Mutating an antibody against a Veillonella helix-turn-helix regulator

A glutamate on one of the target's helices meets both antibody chains at once, taking a hydrogen bond from a heavy-chain histidine and a salt bridge from a light-chain arginine. The target is a helix-turn-helix transcriptional regulator from Veillonella, possibly just one domain of it, and the binder is an antibody Fv. Nothing here is measured: all structures and effects on binding are model predictions.

Target sequence: MKKHAKLKGLRNQCDLSQKKVGEQLGITAQAYNSKENGKTQFTYSECLVIRDMLAERLGTTLTIDELFA

Starting design: VH: EVQLVESGGGLVQPGGSLRLSCATSGYTDDGYAMHWMRQAPGKGLEWVAGIALSNLKTSYADSVKGRFTISVDKSKNTLYLQMNSLRAEDTAVYYCARPGYPVLGEGSYIRDVWGQGTLVTVSS VL: DIQMTQSPSSLSASVGDRVTITCRASQDIEGTLNWYQQKPGKAPKLLIYYADNLQSGVPSRFSGSGSGTDYTLTISSLQPEDFATYYCQQRLDWILTFGAGTKVEIK

The predicted pose of the binder on its target:
């Protein structure tokens, strides 16, 4: 499974914990950690939510491919 | 409960200035963007400006660049739009907004929050 | 910037009619398309988010569909309270872009 290093970097840049993102996805911090580290997959809906969350917080445009590909 | 209330609209001559305020209540998450939209009488919605609250990065529609400034005073929970060099085409109802986003797992959506709008009229 | 082309600009319909409004983006927006309803003198109200998800409290006669560049709002049986102006909005990029709107009027 592919680790999502750019996602992790941008999440940390926004000062967002894995718990905080997990809350927005309706999952636990541990479940989010597994997805971010490539042990399990994000759903497409989760990718959209995360992309929009990060884009709004950073004031920039982000793509699914750059975060999750 | 998040509420947004705009103020500062009014009648102004071309070339004049106004500052719009948007008071926010019930919401203190400084990570999300806030935006100004406008709607000219009988016309569609137009995005004007946005500010990302986590890093204060701003962006503007081309039609207002160099004339309008978006800012926030976090201590007052207030978003501002300073409008300079106003033109007739700036006549509109101005809305402040926090766009909504989905929260998965509960089938809910963090609500779009829009103010009721404030009218700016620019005429001779 | 992403351009949103909305059609038609207006339509006349009767209560009970099926209404279809379309929105085309200048590039693939990956389903990040919202639909808003606006009544005179009011702020816009969200109906549909991410192309096909119904906002809580919105009647089931509203539905959305589409992907890539082409999106559709459908009202299956128009009701008196549905006469309003409808806007699509993309949120793929941070610079939010609305369609020009579709005014739905009583025939």

H: and L: mark the antibody's heavy and light chains, each numbered sequentially, and unprefixed residues, such as that glutamate, Glu56, belong to the target. Each variant is built on and compared with the best design so far.

What do H:Pro102→Ile in CDR-H3 and L:Thr32→Ile in CDR-L1 do? Together they are predicted to be very harmful, and are dropped. The proline rests against Val49 and the threonine grazes Arg51, but the variant has no reliable modelled pose, so neither isoleucine's contacts can be read.

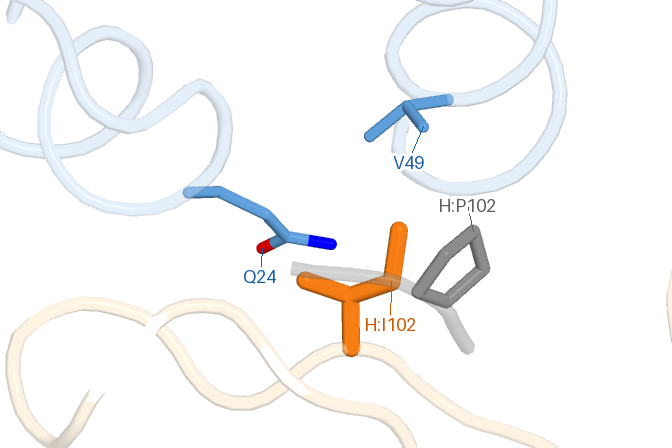
H:Pro102→Ile near Gln24 and Val49, laid onto the earlier pose, with the old side chain gray, the new one orange and the target's residues blue. In every panel, a dashed line is a polar contact in that particular model; the text follows the consensus of the predictions, so the two can differ.

How about L:Glu30→Leu with L:Tyr50→Arg in CDR-L2? The pair is predicted to be harmless but no improvement, and is not kept. Leucine gives up the glutamate's salt bridge to Arg51. Arginine still leans on Leu48 and replaces the tyrosine's hydrogen bond to Asp52 with a salt bridge, so loss and gain may cancel.

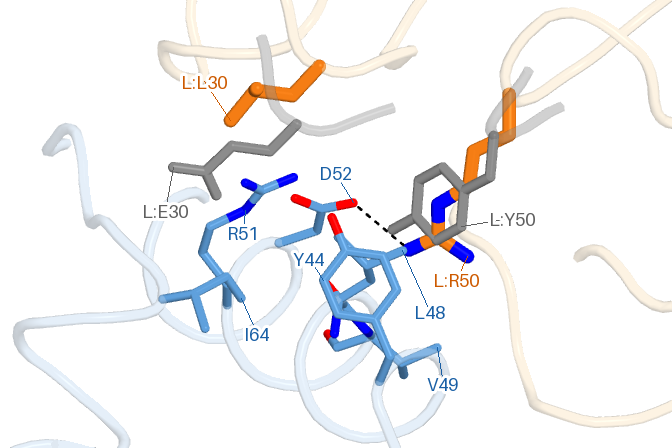
L:Tyr50→Arg and L:Glu30→Leu beside Leu48, Arg51 and Asp52.

What follows from L:Asp93→Ser in CDR-L3? It is expected to help and is carried forward. Aspartate packs against Thr61, which serine only brushes, while L:Tyr50 gains a hydrogen bond to the Leu48 backbone. Shedding a charge that has no salt-bridge partner may let the light chain settle better.

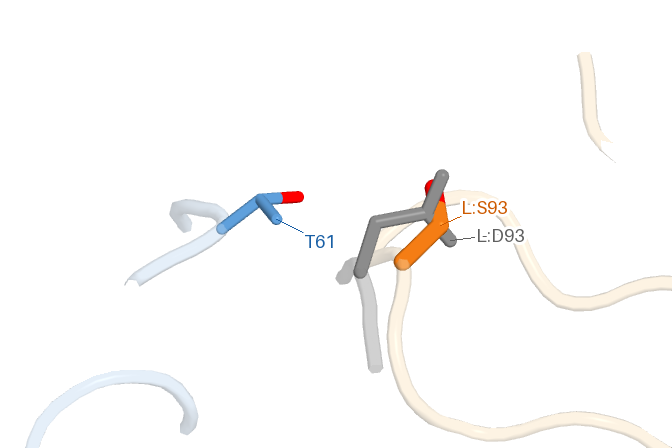
L:Asp93→Ser next to Thr61.

How does H:Ser54→Arg in CDR-H2 fare with L:Thr32→Leu? This variant is expected to be a much stronger binder and becomes the best design so far. Serine hydrogen-bonds to the Arg57 backbone, whereas the long arginine lies against Arg57 and Cys14, bonds to the Cys14 backbone and forms a salt bridge with Asp15. Leucine turns a glancing contact into packing against Leu48 and Arg51. Elsewhere, H:Ala33 gains a backbone hydrogen bond with Glu56 and L:Glu30 loses its salt bridge. Either mutation, or both, could account for the gain.

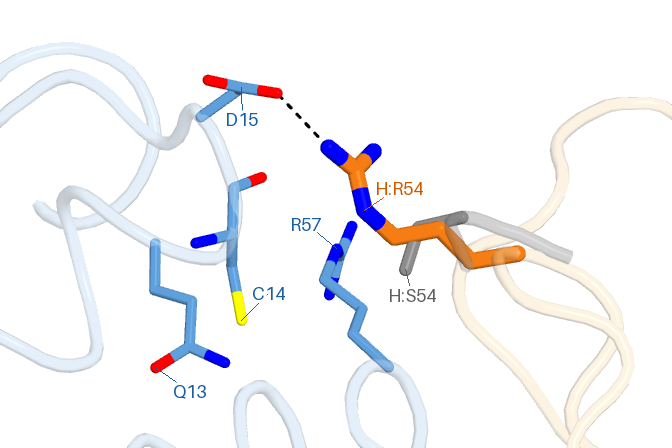
H:Ser54→Arg with Cys14, Asp15 and Arg57.

What is the effect of H:Gly31→Tyr in CDR-H1? It is expected to hurt badly and is discarded. Glycine skims Glu56 and Arg57, but tyrosine finds no lasting contact, and the H:Ala33 bond to Glu56 disappears. The loop may need glycine's small size or backbone freedom.

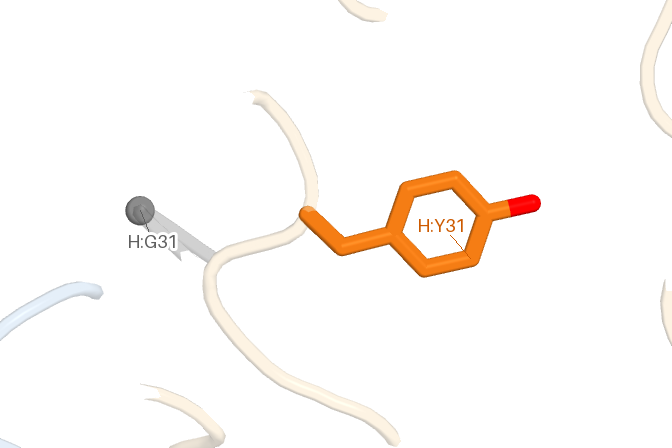
H:Gly31→Tyr, with the old binder laid onto the new pose and no target residue close enough to draw.

What happens with H:Tyr101→Phe and L:Leu32→Thr? A much weaker binder is expected, so both residues stay as they were. Lacking the hydroxyl, the CDR-H3 ring still contacts Asp52, Met53 and Glu56 but leaves Gln24. The shorter threonine hardly reaches Leu48 and Arg51. L:Glu30 regains its salt bridge, which apparently does not compensate.

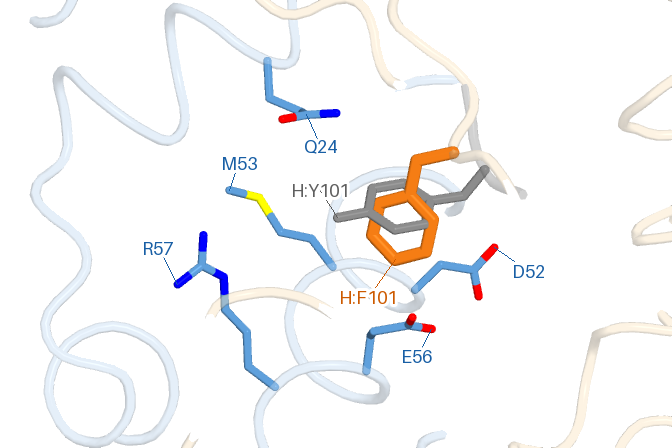
H:Tyr101→Phe among Gln24, Asp52, Met53, Glu56 and Arg57.

Where do L:Arg91→Tyr and L:Leu92→Val lead? These CDR-L3 mutations are predicted to be very harmful together and are rejected. The arginine forms salt bridges with Asp52 and Glu56, despite the like charge of Arg51 nearby, and the leucine packs against Thr63. The variant cannot be placed with confidence. Removing the positive charge from that acidic pair is a plausible but unproven cause.

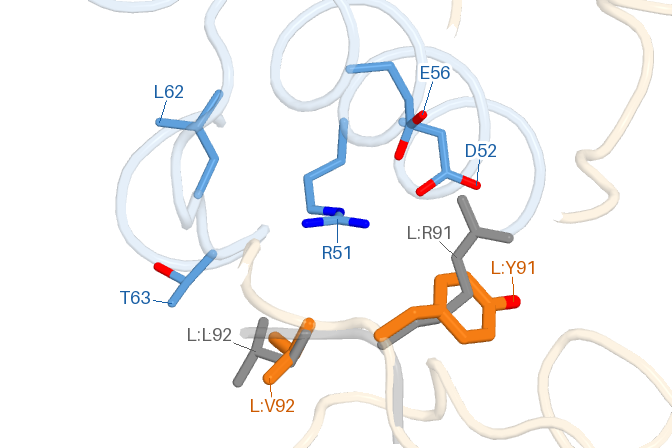
L:Arg91→Tyr and L:Leu92→Val, laid onto the earlier pose near Arg51, Asp52, Glu56 and Thr63.

What about H:Leu104→Ile in CDR-H3 with L:Ser93→Val? The combination is expected to hurt greatly and is set aside. Isoleucine keeps leucine's backbone hydrogen bond with Gln24 and its packing against Leu25, Ser45, Glu46 and Val49, while valine touches Thr61 more than serine does. The contacts do not explain the decline.

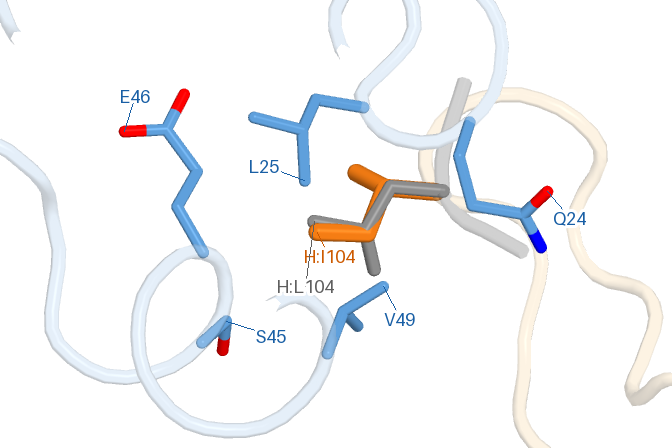
H:Leu104→Ile among Gln24, Leu25, Ser45, Glu46 and Val49.

How does H:Pro102→Lys turn out? Alone, it is predicted to be very harmful, and proline stays. Lysine also lies against Val49, but L:Tyr50 loses its bond to the Leu48 backbone. Proline's ring may hold CDR-H3 in a shape that other residues support less well.

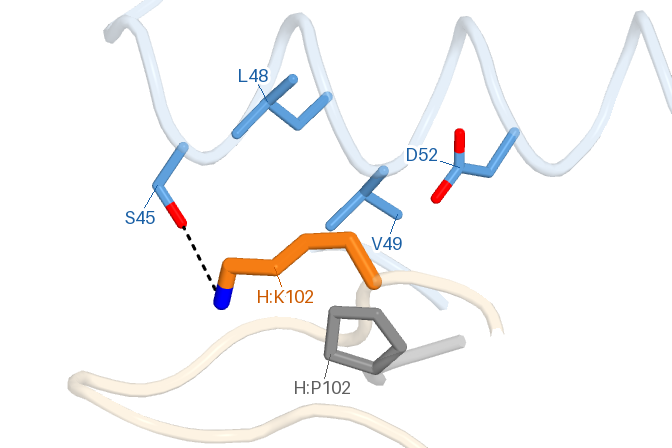
H:Pro102→Lys near Ser45, Leu48, Val49 and Asp52.

What comes of H:Gly105→Asn and H:Asp112→Ser, both in CDR-H3? The pair is predicted to be helpful and gives the new best design so far. Where glycine only grazes Leu25, asparagine packs against Gly26. Neither aspartate nor serine at H:112 holds a contact with the target, but an indirect effect on the loop is possible, so the credit cannot be divided.

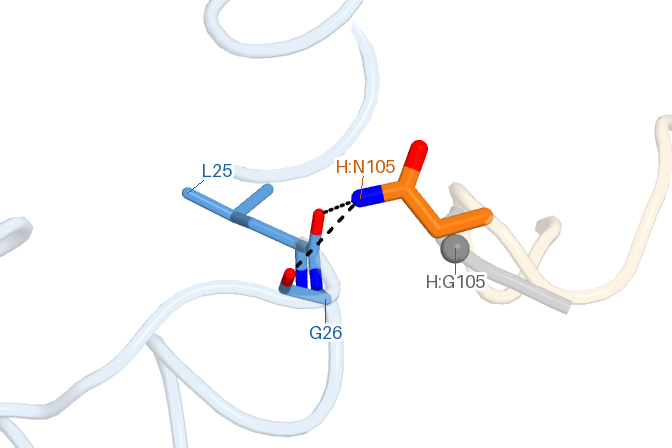
H:Gly105→Asn beside Leu25 and Gly26.

What does H:Arg54→Gly do? A far weaker binder is expected, and arginine is retained. Glycine loses the Asp15 salt bridge and the contacts with Cys14, and scarcely meets Arg57, although H:Asn55 gains packing against Leu58. As a lone mutation, it shows that the arginine matters to the prediction in its own right.

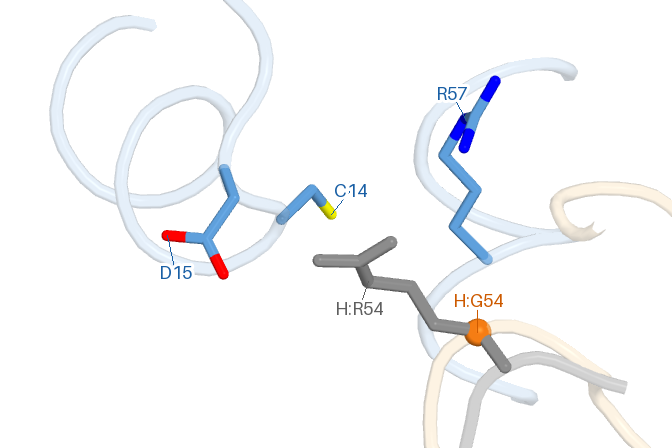
H:Arg54→Gly with Cys14, Asp15 and Arg57.

How do H:Gly31→Lys and H:Tyr32→Phe fare? They are expected to hurt and are not adopted. Lysine now packs against Arg57, bringing two positive side chains together, while phenylalanine brushes Glu56 just as tyrosine does. H:Tyr101 and H:Pro102 lose their hold on Gln24, and the proline also leaves Val49, suggesting that changes in CDR-H1 disturb CDR-H3.

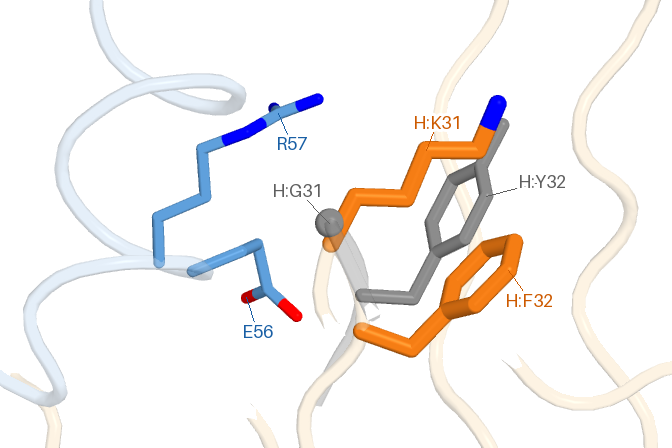
H:Gly31→Lys and H:Tyr32→Phe near Glu56 and Arg57.

What results from H:Pro102→Ile with L:Glu30→Val? This pairing is predicted to be very harmful and is left behind. Isoleucine keeps proline's contacts with Gln24 and Val49, but neighboring H:Tyr101 comes away from Asp52, Met53 and Glu56, again consistent with proline shaping the loop. Valine preserves a backbone bond with Tyr44 but loses the glutamate's packing on Thr63 and Ile64 and its hydrogen bonds to the Ile64 and Asp65 backbone. Both losses could contribute.

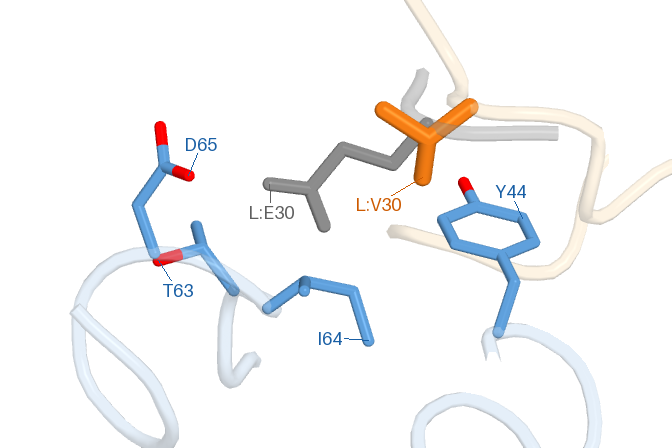
L:Glu30→Val near Tyr44, Thr63, Ile64 and Asp65.

And H:Val103→Leu in CDR-H3 with L:Ser93→Gly? The variant is expected to be a much weaker binder and goes no further. Leucine rests on Gln24 as valine does, and glycine, like serine, only skims Thr61. The contacts offer no explanation.

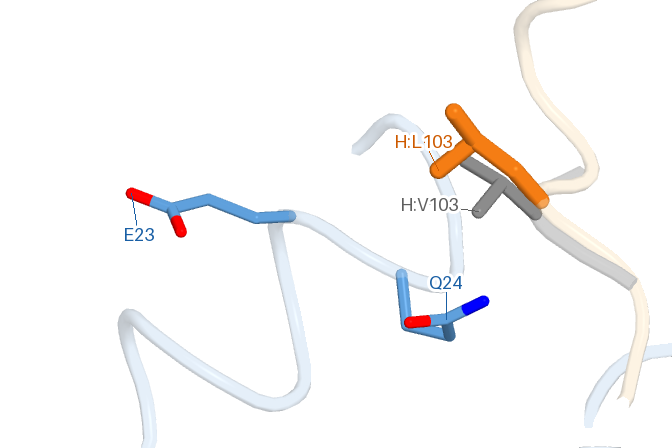
H:Val103→Leu beside Glu23 and Gln24.

What happens with H:Arg54→Met and L:Tyr50→Ser? Together they are expected to hurt severely, and neither is kept. Methionine packs against Cys14, Arg57 and Leu58 but cannot replace arginine's hydrogen bond or salt bridge. Serine is too short to cover Leu48, Val49 and Asp52 as tyrosine does, and loses the hydrogen bonds to Leu48 and Asp52. CDR-H3 also lets go of Gln24 at H:101 and H:102.

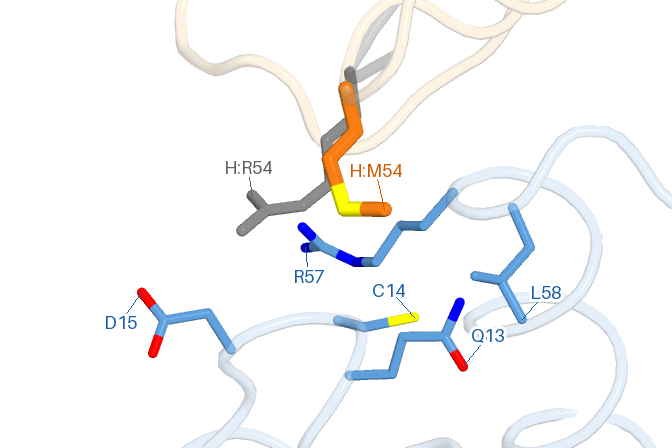
H:Arg54→Met with Cys14, Asp15, Arg57 and Leu58.

How does L:Glu30→Asp compare? It is predicted to be harmless, with no clear gain, so glutamate stays. The shorter acid no longer reaches Thr63 or Asp65 but keeps the bonds with Tyr44 and the Ile64 backbone and still packs against Ile64, which seems to suffice.

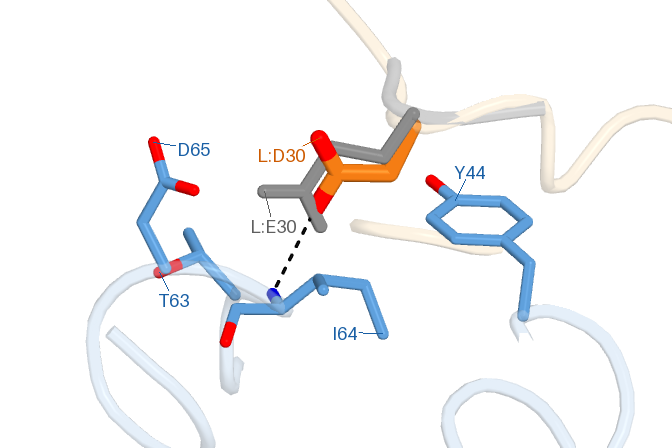
L:Glu30→Asp near Tyr44, Thr63, Ile64 and Asp65.

The best design overall carries H:Ser54→Arg, H:Gly105→Asn, H:Asp112→Ser, L:Thr32→Leu and L:Asp93→Ser. It has a confidently modelled interface and is expected to be a much stronger binder than the start.

Final design: VH: EVQLVESGGGLVQPGGSLRLSCATSGYTDDGYAMHWMRQAPGKGLEWVAGIALRNLKTSYADSVKGRFTISVDKSKNTLYLQMNSLRAEDTAVYYCARPGYPVLNEGSYIRSVWGQGTLVTVSS VL: DIQMTQSPSSLSASVGDRVTITCRASQDIEGLLNWYQQKPGKAPKLLIYYADNLQSGVPSRFSGSGSGTDYTLTISSLQPEDFATYYCQQRLSWILTFGAGTKVEIK

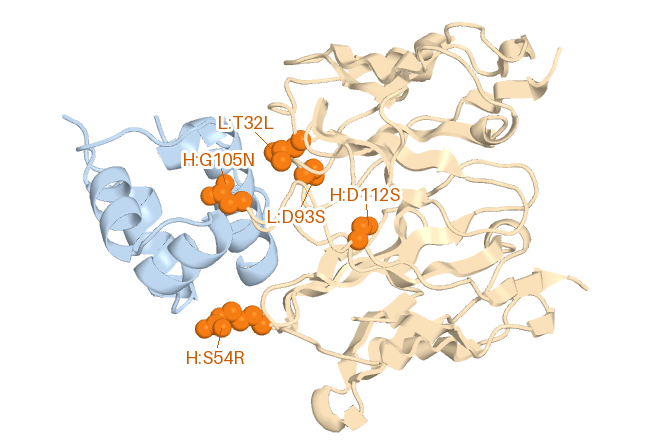
The whole final complex, with the target pale blue, the binder pale orange and the side chains that differ from the start as orange spheres.

What does this target want? Single mutations show that the predictions favor a long, positive arginine at H:54 reaching Asp15, proline at H:102 against Val49, glycine at H:31, and small, neutral serine over aspartate at L:93. Either acid suits L:30, by the Ile64 backbone.

On the less direct evidence of paired mutations, they also favor L:Arg91 facing Asp52 and Glu56, tyrosines at H:101 and L:50 that both pack and hydrogen-bond, leucine at L:32 against Leu48 and Arg51, and H:Val103, H:Leu104 and H:Asn105 along Gln24 to Gly26. The predictions argue against bulk at H:31, replacing H:Pro102 and stripping the charge from H:54 or L:91. Even conservative swaps in CDR-H3 call for caution, since variants that keep the same contacts can still be predicted to bind far more weakly.